Side-chain swaps in a minibinder against a Brevibacillus CdiI immunity protein

A histidine marks this site on the CdiI immunity protein domain-containing protein from Brevibacillus, lying against both a tryptophan and a phenylalanine of the starting binder. That binder, 86 residues long, presents its second and fourth helices to a largely helical surface of methionines, tyrosines and acidic side chains. All structures here are computed rather than measured, as is every verdict on whether a swap strengthens, weakens or preserves binding.

Target sequence, possibly one domain of the protein: MEKESIITFEHFMAMYYCNNNEKPSQFTLSKFSSYYRTMEDQEAVNDLLRDLALIKTEVYDNDLYDTLKRYGFGISINEFRLLIDPLISALNE

Starting binder: SIDGLNIKEMIETLEGLLAEIEGSSSKKLIKLYRWIHRLLEFLRRADASTPEEIKTYMTEEEYQVLLQSGINLIKFVIDDIAKENQ

In silico complex, binder last:
């Protein structure tokens, strides 16, 4: 199994969301997705979207958990899963 | 410390990191290279701008995000290079 890459999602959380210093919400993720789209090119946005689709699967649960533990400010994996589709929508607007 | 870097020091540090990873064929390091290069574009533009000029193309909040993003990227890249070299 190729289990390479949610590094773009990790990059998003570490670089852009971490600045917020509070638990993710639909509003805060939408705000920082807007900053991401401003600073990164479309290829990067597409890579982030690919990673978000991957973390919807069980295969990436440990990687998602580790990323949220470092950059998620206490959000549980179950809470974050409810935010994935809204984040995908924000990145596609 | 990394948290105390000003914008010129951030640019200098990122340029050094970029040189350190240059020429790598690793798929991961190619992504890091692109992220550093893009952030440097924004930091260099801001460093070359007066405060009044900066306000013409980004909000104060966006500018603070840019500065913190420089700090965060340096930390992220250093951690990743350390993992690659162990």
């Amino acid at each position: 199994m190729e289990k390479e890459s949610i590094i773009t999602f990790e990059h998003f959380m570490a670089m852009y969301y971490c600045n917020n210093n509070e638990k993710p919400s639909q509003f805060t993720l939408s705000k920082f997705s807007s900053y991401y789209r401003t600073m990164e090119d479309q290829e990067a946005v597409n890579d982030l979207l690919r990673d978000l689709a991957l973390i919807k699967t069980e295969v990436y649960d440990n990687d998602l958990y580790d990323t949220l533990k470092r950059y998620g400010f206490g959000i549980s994996i179950n809470e974050f899963r409810l935010l994935i589709d809204p984040l995908i929508s924000a990145l596609n607007e | 410390s990394i948290d105390g870097l000003n914008i010129k020091e951030m640019i200098e540090t990122l340029e050094g990191l970029l040189a350190e990873i240059e020429g790598s064929s690793s798929k991961k390091l190619i992504k890091l290279y692109r992220w550093i290069h893009r952030l440097l574009e924004f930091l260099r533009r801001a460093d070359a701008s007066t405060p009044e000029e900066i306000k013409t193309y980004m909000t104060e909040e966006e500018y603070q995000v840019l500065l913190q993003s420089g700090i965060n990227l340096i930390k992220f890249v250093i951690d990743d290079i350390a993992k690659e070299n162990q």

Every swap is made in the binder, and each variant is built on and compared with the current lead, initially the starting design.

1. Tyrosine in place of Glu61, methionine in place of Glu62 and valine in place of Leu73: binder predicted looser than the current lead. On helix 4, both glutamates originally touch target Tyr35, Glu61 also forms a salt bridge with target Lys31, and Leu73 rests on target Met15. The variant cannot be placed reliably, and no single swap can be blamed. The starting design stays.

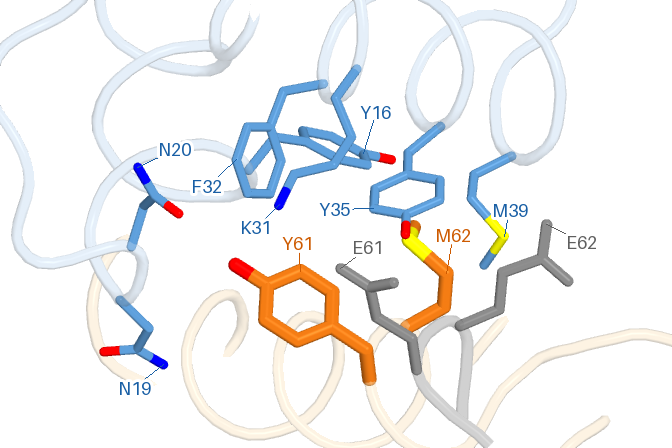
Tyrosine in place of Glu61 and methionine in place of Glu62 near target Lys31 and Tyr35, with old side chains gray, new ones orange and target residues blue. These views use one predicted model apiece and draw its polar contacts as dashes; the text goes by what most predictions agree on, which may be fewer bonds.

2. With isoleucine in place of Lys27, phenylalanine in place of Arg38 and aspartate in place of Glu62, predicted affinity is far lower. Binder Arg38, on helix 2, lies against target Met39 and pairs with target Asp41, whereas Lys27 only grazes target Glu4. Losing that salt bridge is a plausible cause, but the swaps come together and the new arrangement is uncertain. None is kept.

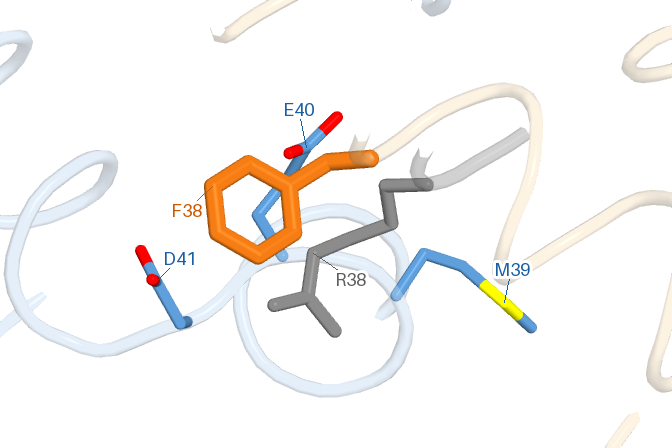
Phenylalanine in place of Arg38, beside target Met39, Glu40 and Asp41.

3. Modelled binding with asparagine in place of Trp35 is much weaker. This helix 2 tryptophan spreads across target Ile7, Thr8 and His11. No dependable geometry emerges for the variant, but a small polar amide presumably cannot cover the surface that the broad indole ring does. Tryptophan stays.

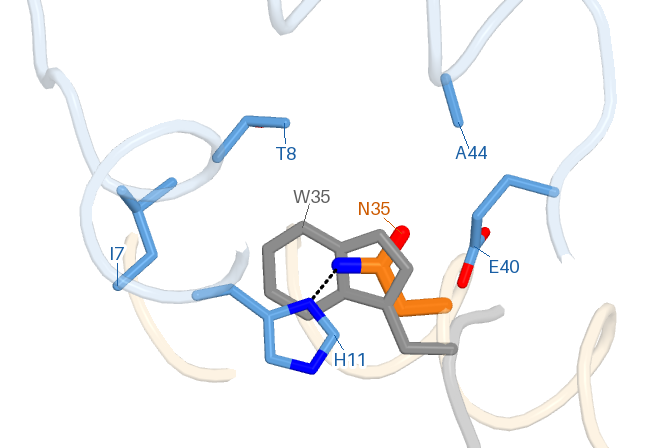
Asparagine in place of Trp35, facing target Ile7, Thr8 and His11.

4. With asparagine in place of Phe76, the binder is expected to hold the target more loosely. The phenyl ring reaches from helix 4 to target Ile7, Glu10, His11 and Ala14. Where asparagine would sit is unresolved, though the loss of nonpolar packing probably matters. The swap is dropped.

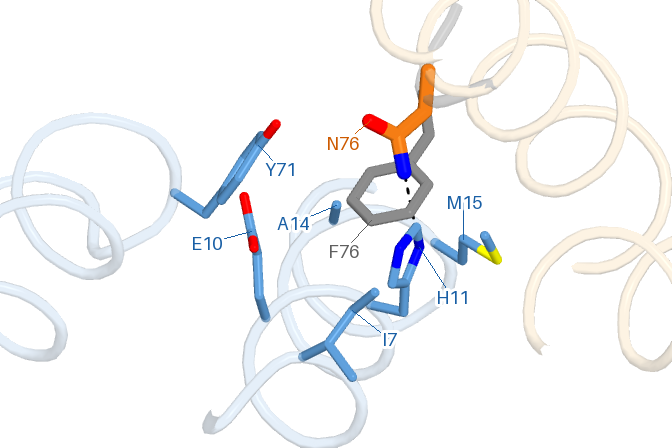
Asparagine in place of Phe76, among target Ile7, Glu10, His11 and Ala14.

5. Tyrosine in place of Leu73: binder predicted looser than the current lead. Leucine on helix 4 meets target Met15, while the tyrosine variant yields no trustworthy complex. Together with the earlier valine, tested only alongside other swaps, this suggests that leucine's size and shape suit the space. Leucine remains.

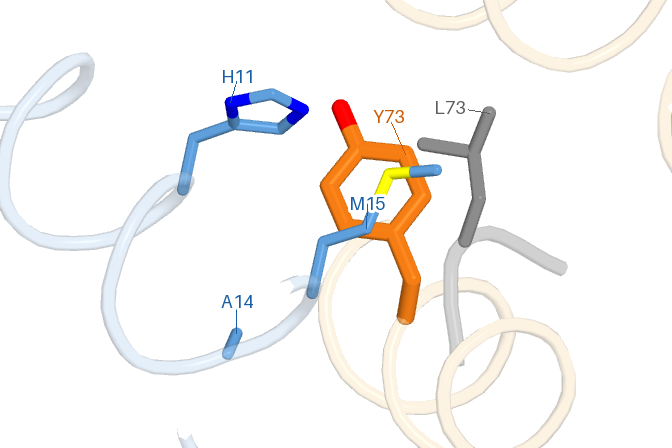
Tyrosine in place of Leu73, near target His11, Ala14 and Met15.

6. With tryptophan in place of Lys28, computed affinity is lower. The helix 2 lysine leans on target Ile7, and the variant's contacts cannot be assigned with confidence. A bulky, rigid ring may be hard to accommodate here. The current lead is unchanged.

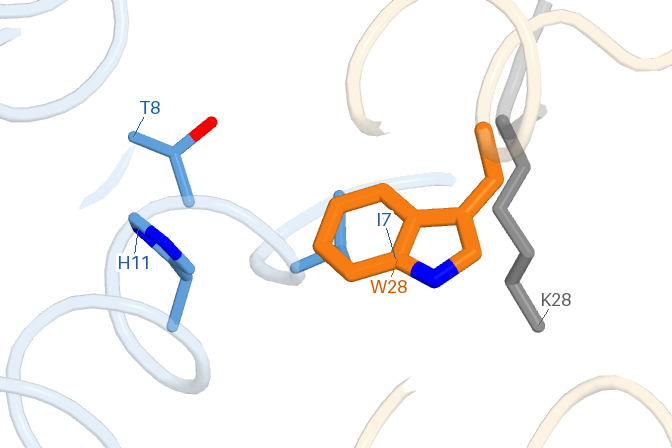
Tryptophan in place of Lys28, with the variant laid onto the earlier design's pose beside target Ile7, Thr8 and His11.

7. Predicted binding with leucine in place of Ser69 is much stronger. Serine on helix 4 makes a hydrogen bond to the backbone of target Met15. Leucine gives that up and nestles among target Met15, Tyr16 and Met39. Burying these largely nonpolar side chains appears to be worth far more than the hydrogen bond. This variant becomes the current lead.

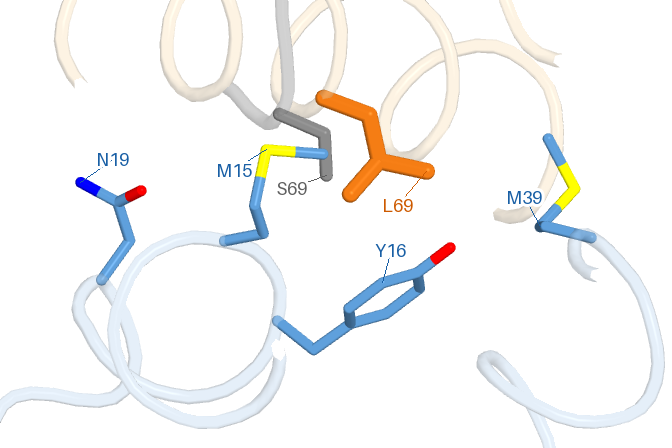
Leucine in place of Ser69, with target Met15, Tyr16, Asn19 and Met39.

8. With phenylalanine in place of Leu66, asparagine in place of Leu69 and glutamate in place of Asp79, the binder is expected to bind far more loosely. Along helix 4, Phe66 retains little of leucine's contact with target Met39, and Asn69 leaves that methionine while hydrogen bonding to target Tyr16. Binder Glu79 gains a salt bridge to target Arg70. The new polar links seemingly cannot offset poorer hydrophobic packing, and the set is discarded.

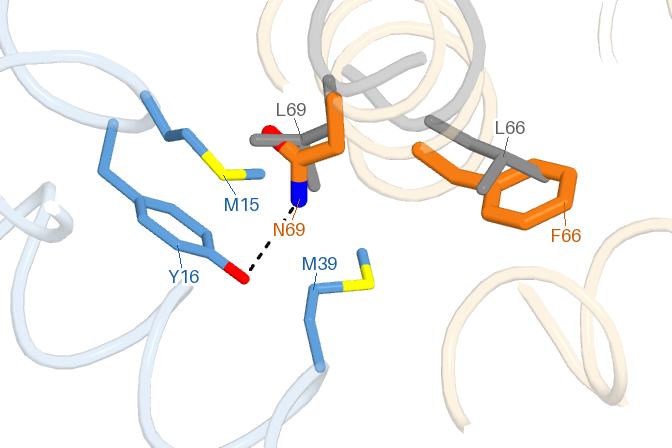
Asparagine in place of Leu69 and phenylalanine in place of Leu66, by target Met15, Tyr16 and Met39.

9. Leucine in place of Phe42: binder predicted tighter than the current lead. Either side chain reaches target Met39 from helix 2. With leucine, binder Val65 also meets that methionine, although binder Phe76 loses touch with target Ile7. The smaller residue may let the helices settle more comfortably around the methionine. The swap is carried forward.

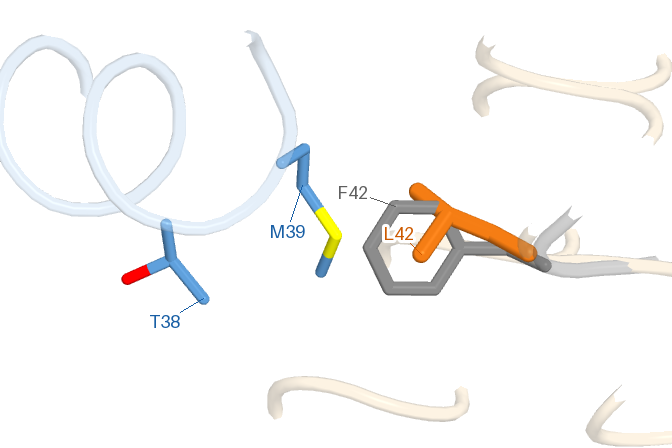
Leucine in place of Phe42, next to target Thr38 and Met39.

10. With methionine in place of Arg38, modelled affinity is far lower. In the current lead, arginine hydrogen bonds to the backbone of target Met39. Methionine has no side-chain donor and finds no lasting partner. Binder Leu42 and Val65 also come away from target Met39, suggesting that arginine secures this part of the interface. Arginine is retained.

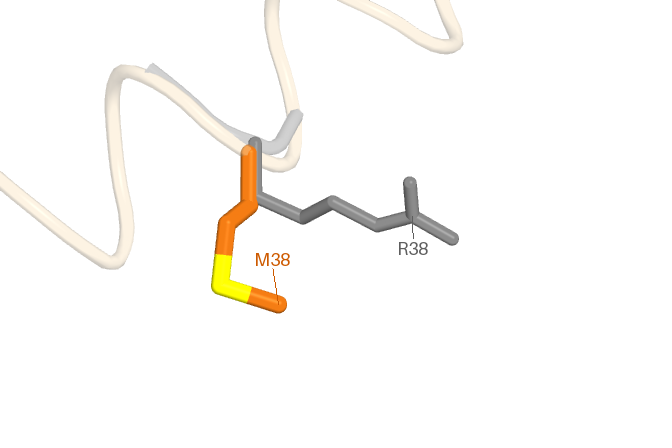
Methionine in place of Arg38, with the old binder laid onto the new pose and no target residue close enough to draw.

11. Computed binding with tryptophan in place of Asn72 is much weaker. The helix 4 asparagine hydrogen bonds to target Asn19 and the backbone of target Met15. Tryptophan touches both residues but bonds to neither, and the salt bridge from binder Asp79 to target Arg70 disappears. A compact amide seems more useful here than added surface, so asparagine stays.

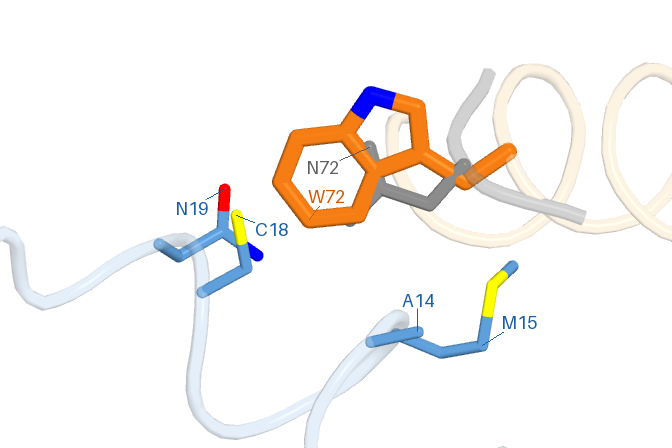
Tryptophan in place of Asn72, near target Ala14, Met15, Cys18 and Asn19.

12. With lysine in place of Asp80, the binder is predicted to grip the target more tightly. Aspartate on helix 4 has no stable partner, whereas the longer, positive lysine forms a salt bridge with target Glu10. Matching the charge probably outweighs a lost hydrogen bond between binder Gln68 and target Asn19. This is the new current lead.

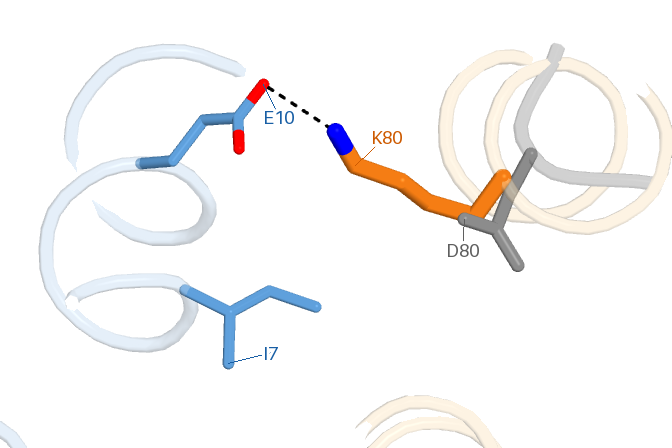
Lysine in place of Asp80, opposite target Ile7 and Glu10.

13. Lysine in place of Leu39: binder predicted roughly on par with the current lead. The helix 2 leucine makes no consistent contact, while lysine reaches the backbone of target Met39 and pairs with target Glu40. Meanwhile, binder Lys31 loses its hydrogen bond to target Thr8. Gains and losses may cancel, and the swap is not kept.

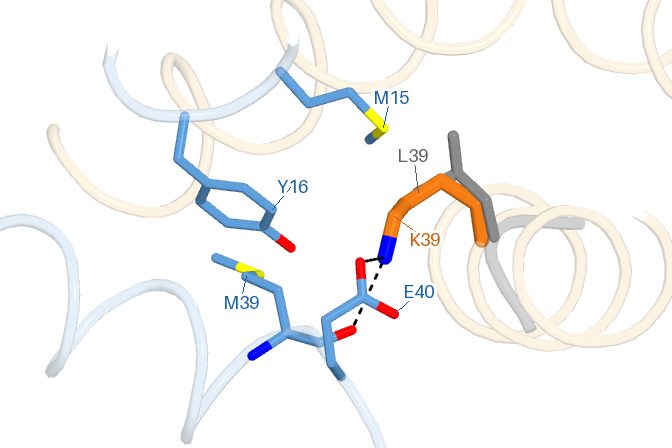
Lysine in place of binder Leu39, with target Met15, Tyr16, Met39 and Glu40.

14. With tryptophan in place of Glu62, expected affinity is lower. Glutamate on helix 4 only brushes target Tyr35, Thr38 and Met39, and tryptophan presses against them all. However, packing is lost between binder Leu42 and target Met39, and between binder Glu61 and target Tyr35. The ring may gain its contacts at its neighbours' expense. Glutamate remains.

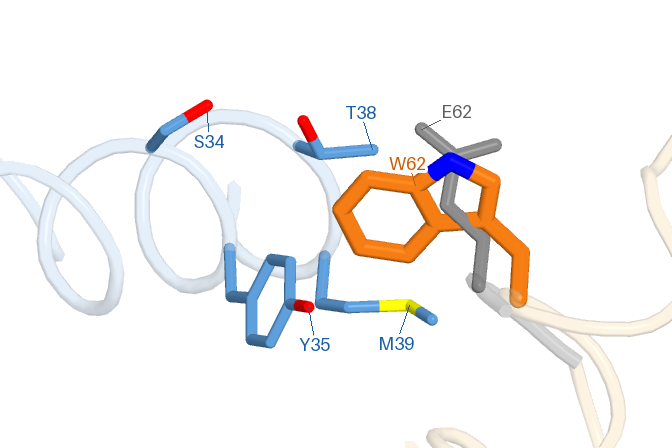
Tryptophan in place of Glu62, beside target Tyr35, Thr38 and Met39.

15. Predicted binding with histidine in place of Arg38, alanine in place of Val65 and glutamate in place of Asn72 is much weaker. Histidine preserves the hydrogen bond to the backbone of target Met39. Alanine loses valine's packing against target Tyr35 and Met39, and glutamate loses the hydrogen bonds to target Met15 and Asn19. These helix 4 losses could explain the result, though no swap is isolated. All are dropped.

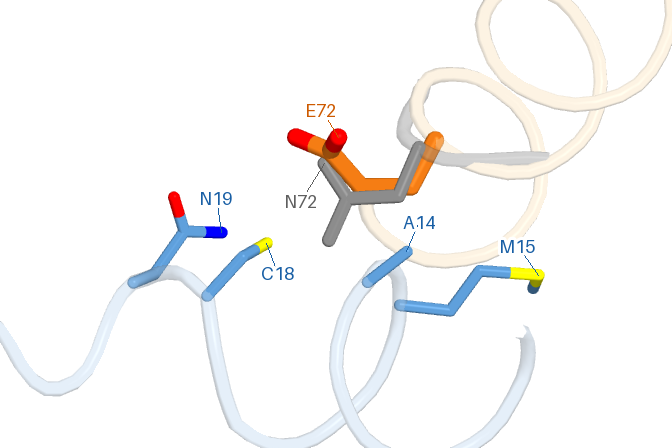
Glutamate in place of Asn72, near target Ala14, Met15, Cys18 and Asn19.

16. With tyrosine in place of Trp35, arginine in place of Leu66 and arginine in place of Lys80, the modelled binder holds far more loosely. The new tyrosine hydrogen bonds to target Thr8 but lacks tryptophan's contact with target Ile7. Binder Arg66 brings a charged side chain against target Met39, which binder Leu42 leaves, while Arg80 keeps the bridge to target Glu10. Either the smaller ring or the charge beside methionine could be responsible. The current lead stands.

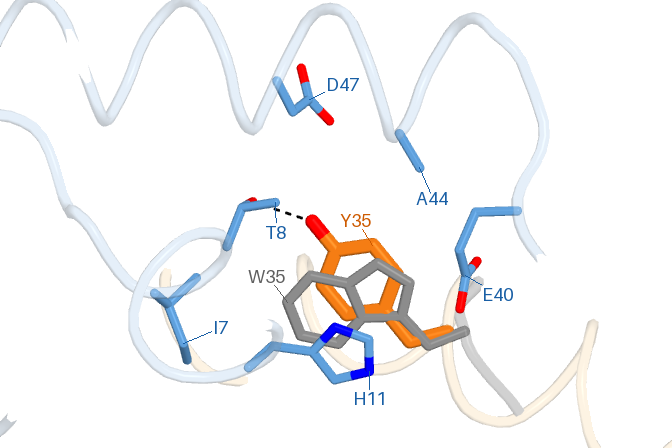
Tyrosine in place of binder Trp35, facing target Ile7, Thr8 and His11.

17. Glycine in place of Glu61: binder predicted about level with the current lead. The helix 4 glutamate lies against target Tyr35 and hydrogen bonds to it, whereas glycine scarcely reaches it. Those contacts apparently contribute little, perhaps because water competes for the polar groups. Glutamate is retained.

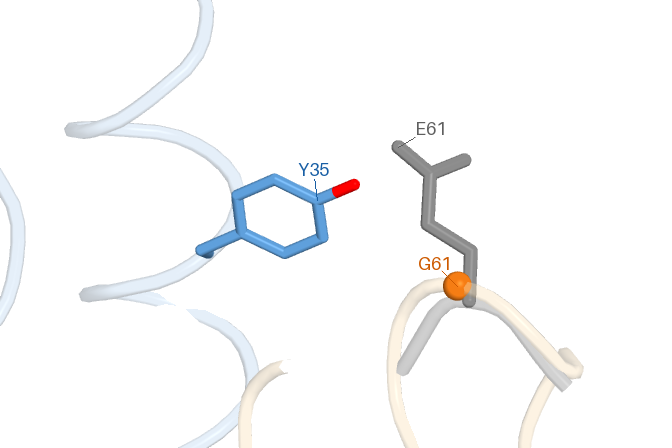
Glycine in place of Glu61, beside target Tyr35.

18. With isoleucine in place of Lys28, serine in place of Val77 and glutamate in place of Asp79, computed affinity is higher. On helix 2, position 28 trades contact with target Ile7 for target Glu4. On helix 4, position 77 has no regular partner before or after, and Glu79 maintains the bridge to target Arg70 while approaching the like-charged target Glu10. Binder Lys83 no longer sits close to target Arg70, possibly easing repulsion, but the contacts do not clearly explain the gain. All three swaps are adopted.

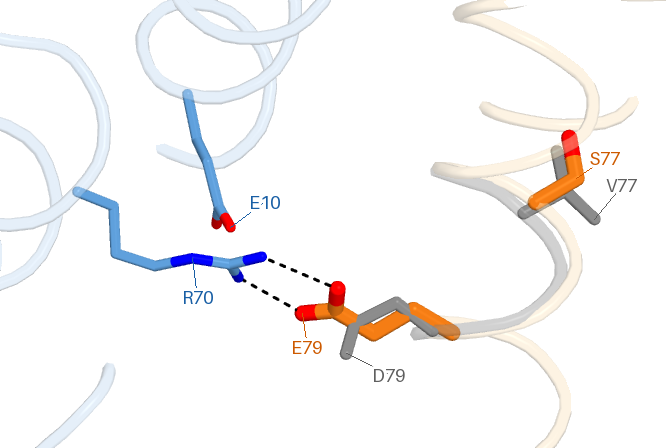
Glutamate in place of Asp79 and serine in place of Val77, with target Glu10 and Arg70.

The best design overall is variant 18, which differs from the start by Ile28, Leu42, Leu69, Ser77, Glu79 and Lys80. It is predicted to bind far better than the start, through a confidently modelled interface.

Final binder: SIDGLNIKEMIETLEGLLAEIEGSSSKILIKLYRWIHRLLELLRRADASTPEEIKTYMTEEEYQVLLQLGINLIKFSIEKIAKENQ

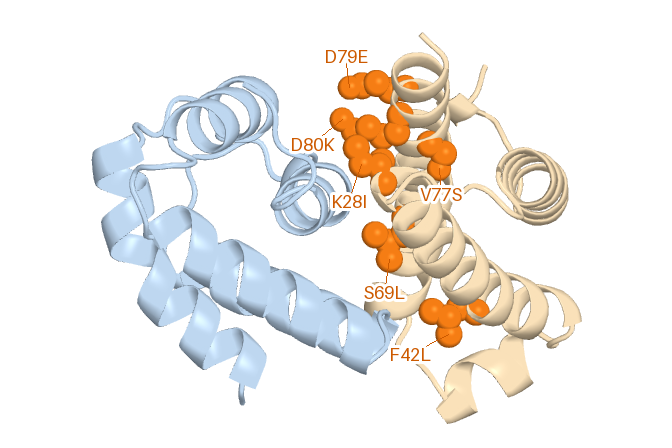
The whole final complex, with the target pale blue, the binder pale orange and side chains that differ from the start as orange spheres.

The predictions favor aliphatic packing around target Met15, Tyr16 and Met39. Leucine at binder position 69 gives the largest predicted gain, with leucines at 42 and 73 in support and Val65 alongside. Around target Ile7 and His11, they favor the broad aromatic faces of binder Trp35 and Phe76.

The preferred polar residues have specific partners: binder Arg38 with the backbone of target Met39, binder Asn72 with target Asn19 and the Met15 backbone, and binder Lys80 with target Glu10. An acid at binder position 79 pairs with target Arg70, although Glu79, Ile28 and Ser77 are supported only as a group. Binder position 39 tolerates lysine, and 61 tolerates glycine.

The predictions disfavor small polar residues at the main hydrophobic positions, tryptophan at binder positions 28, 62 or 72, and tyrosine at 73. Extra bulk or an added salt bridge is best judged together with the contacts it displaces elsewhere.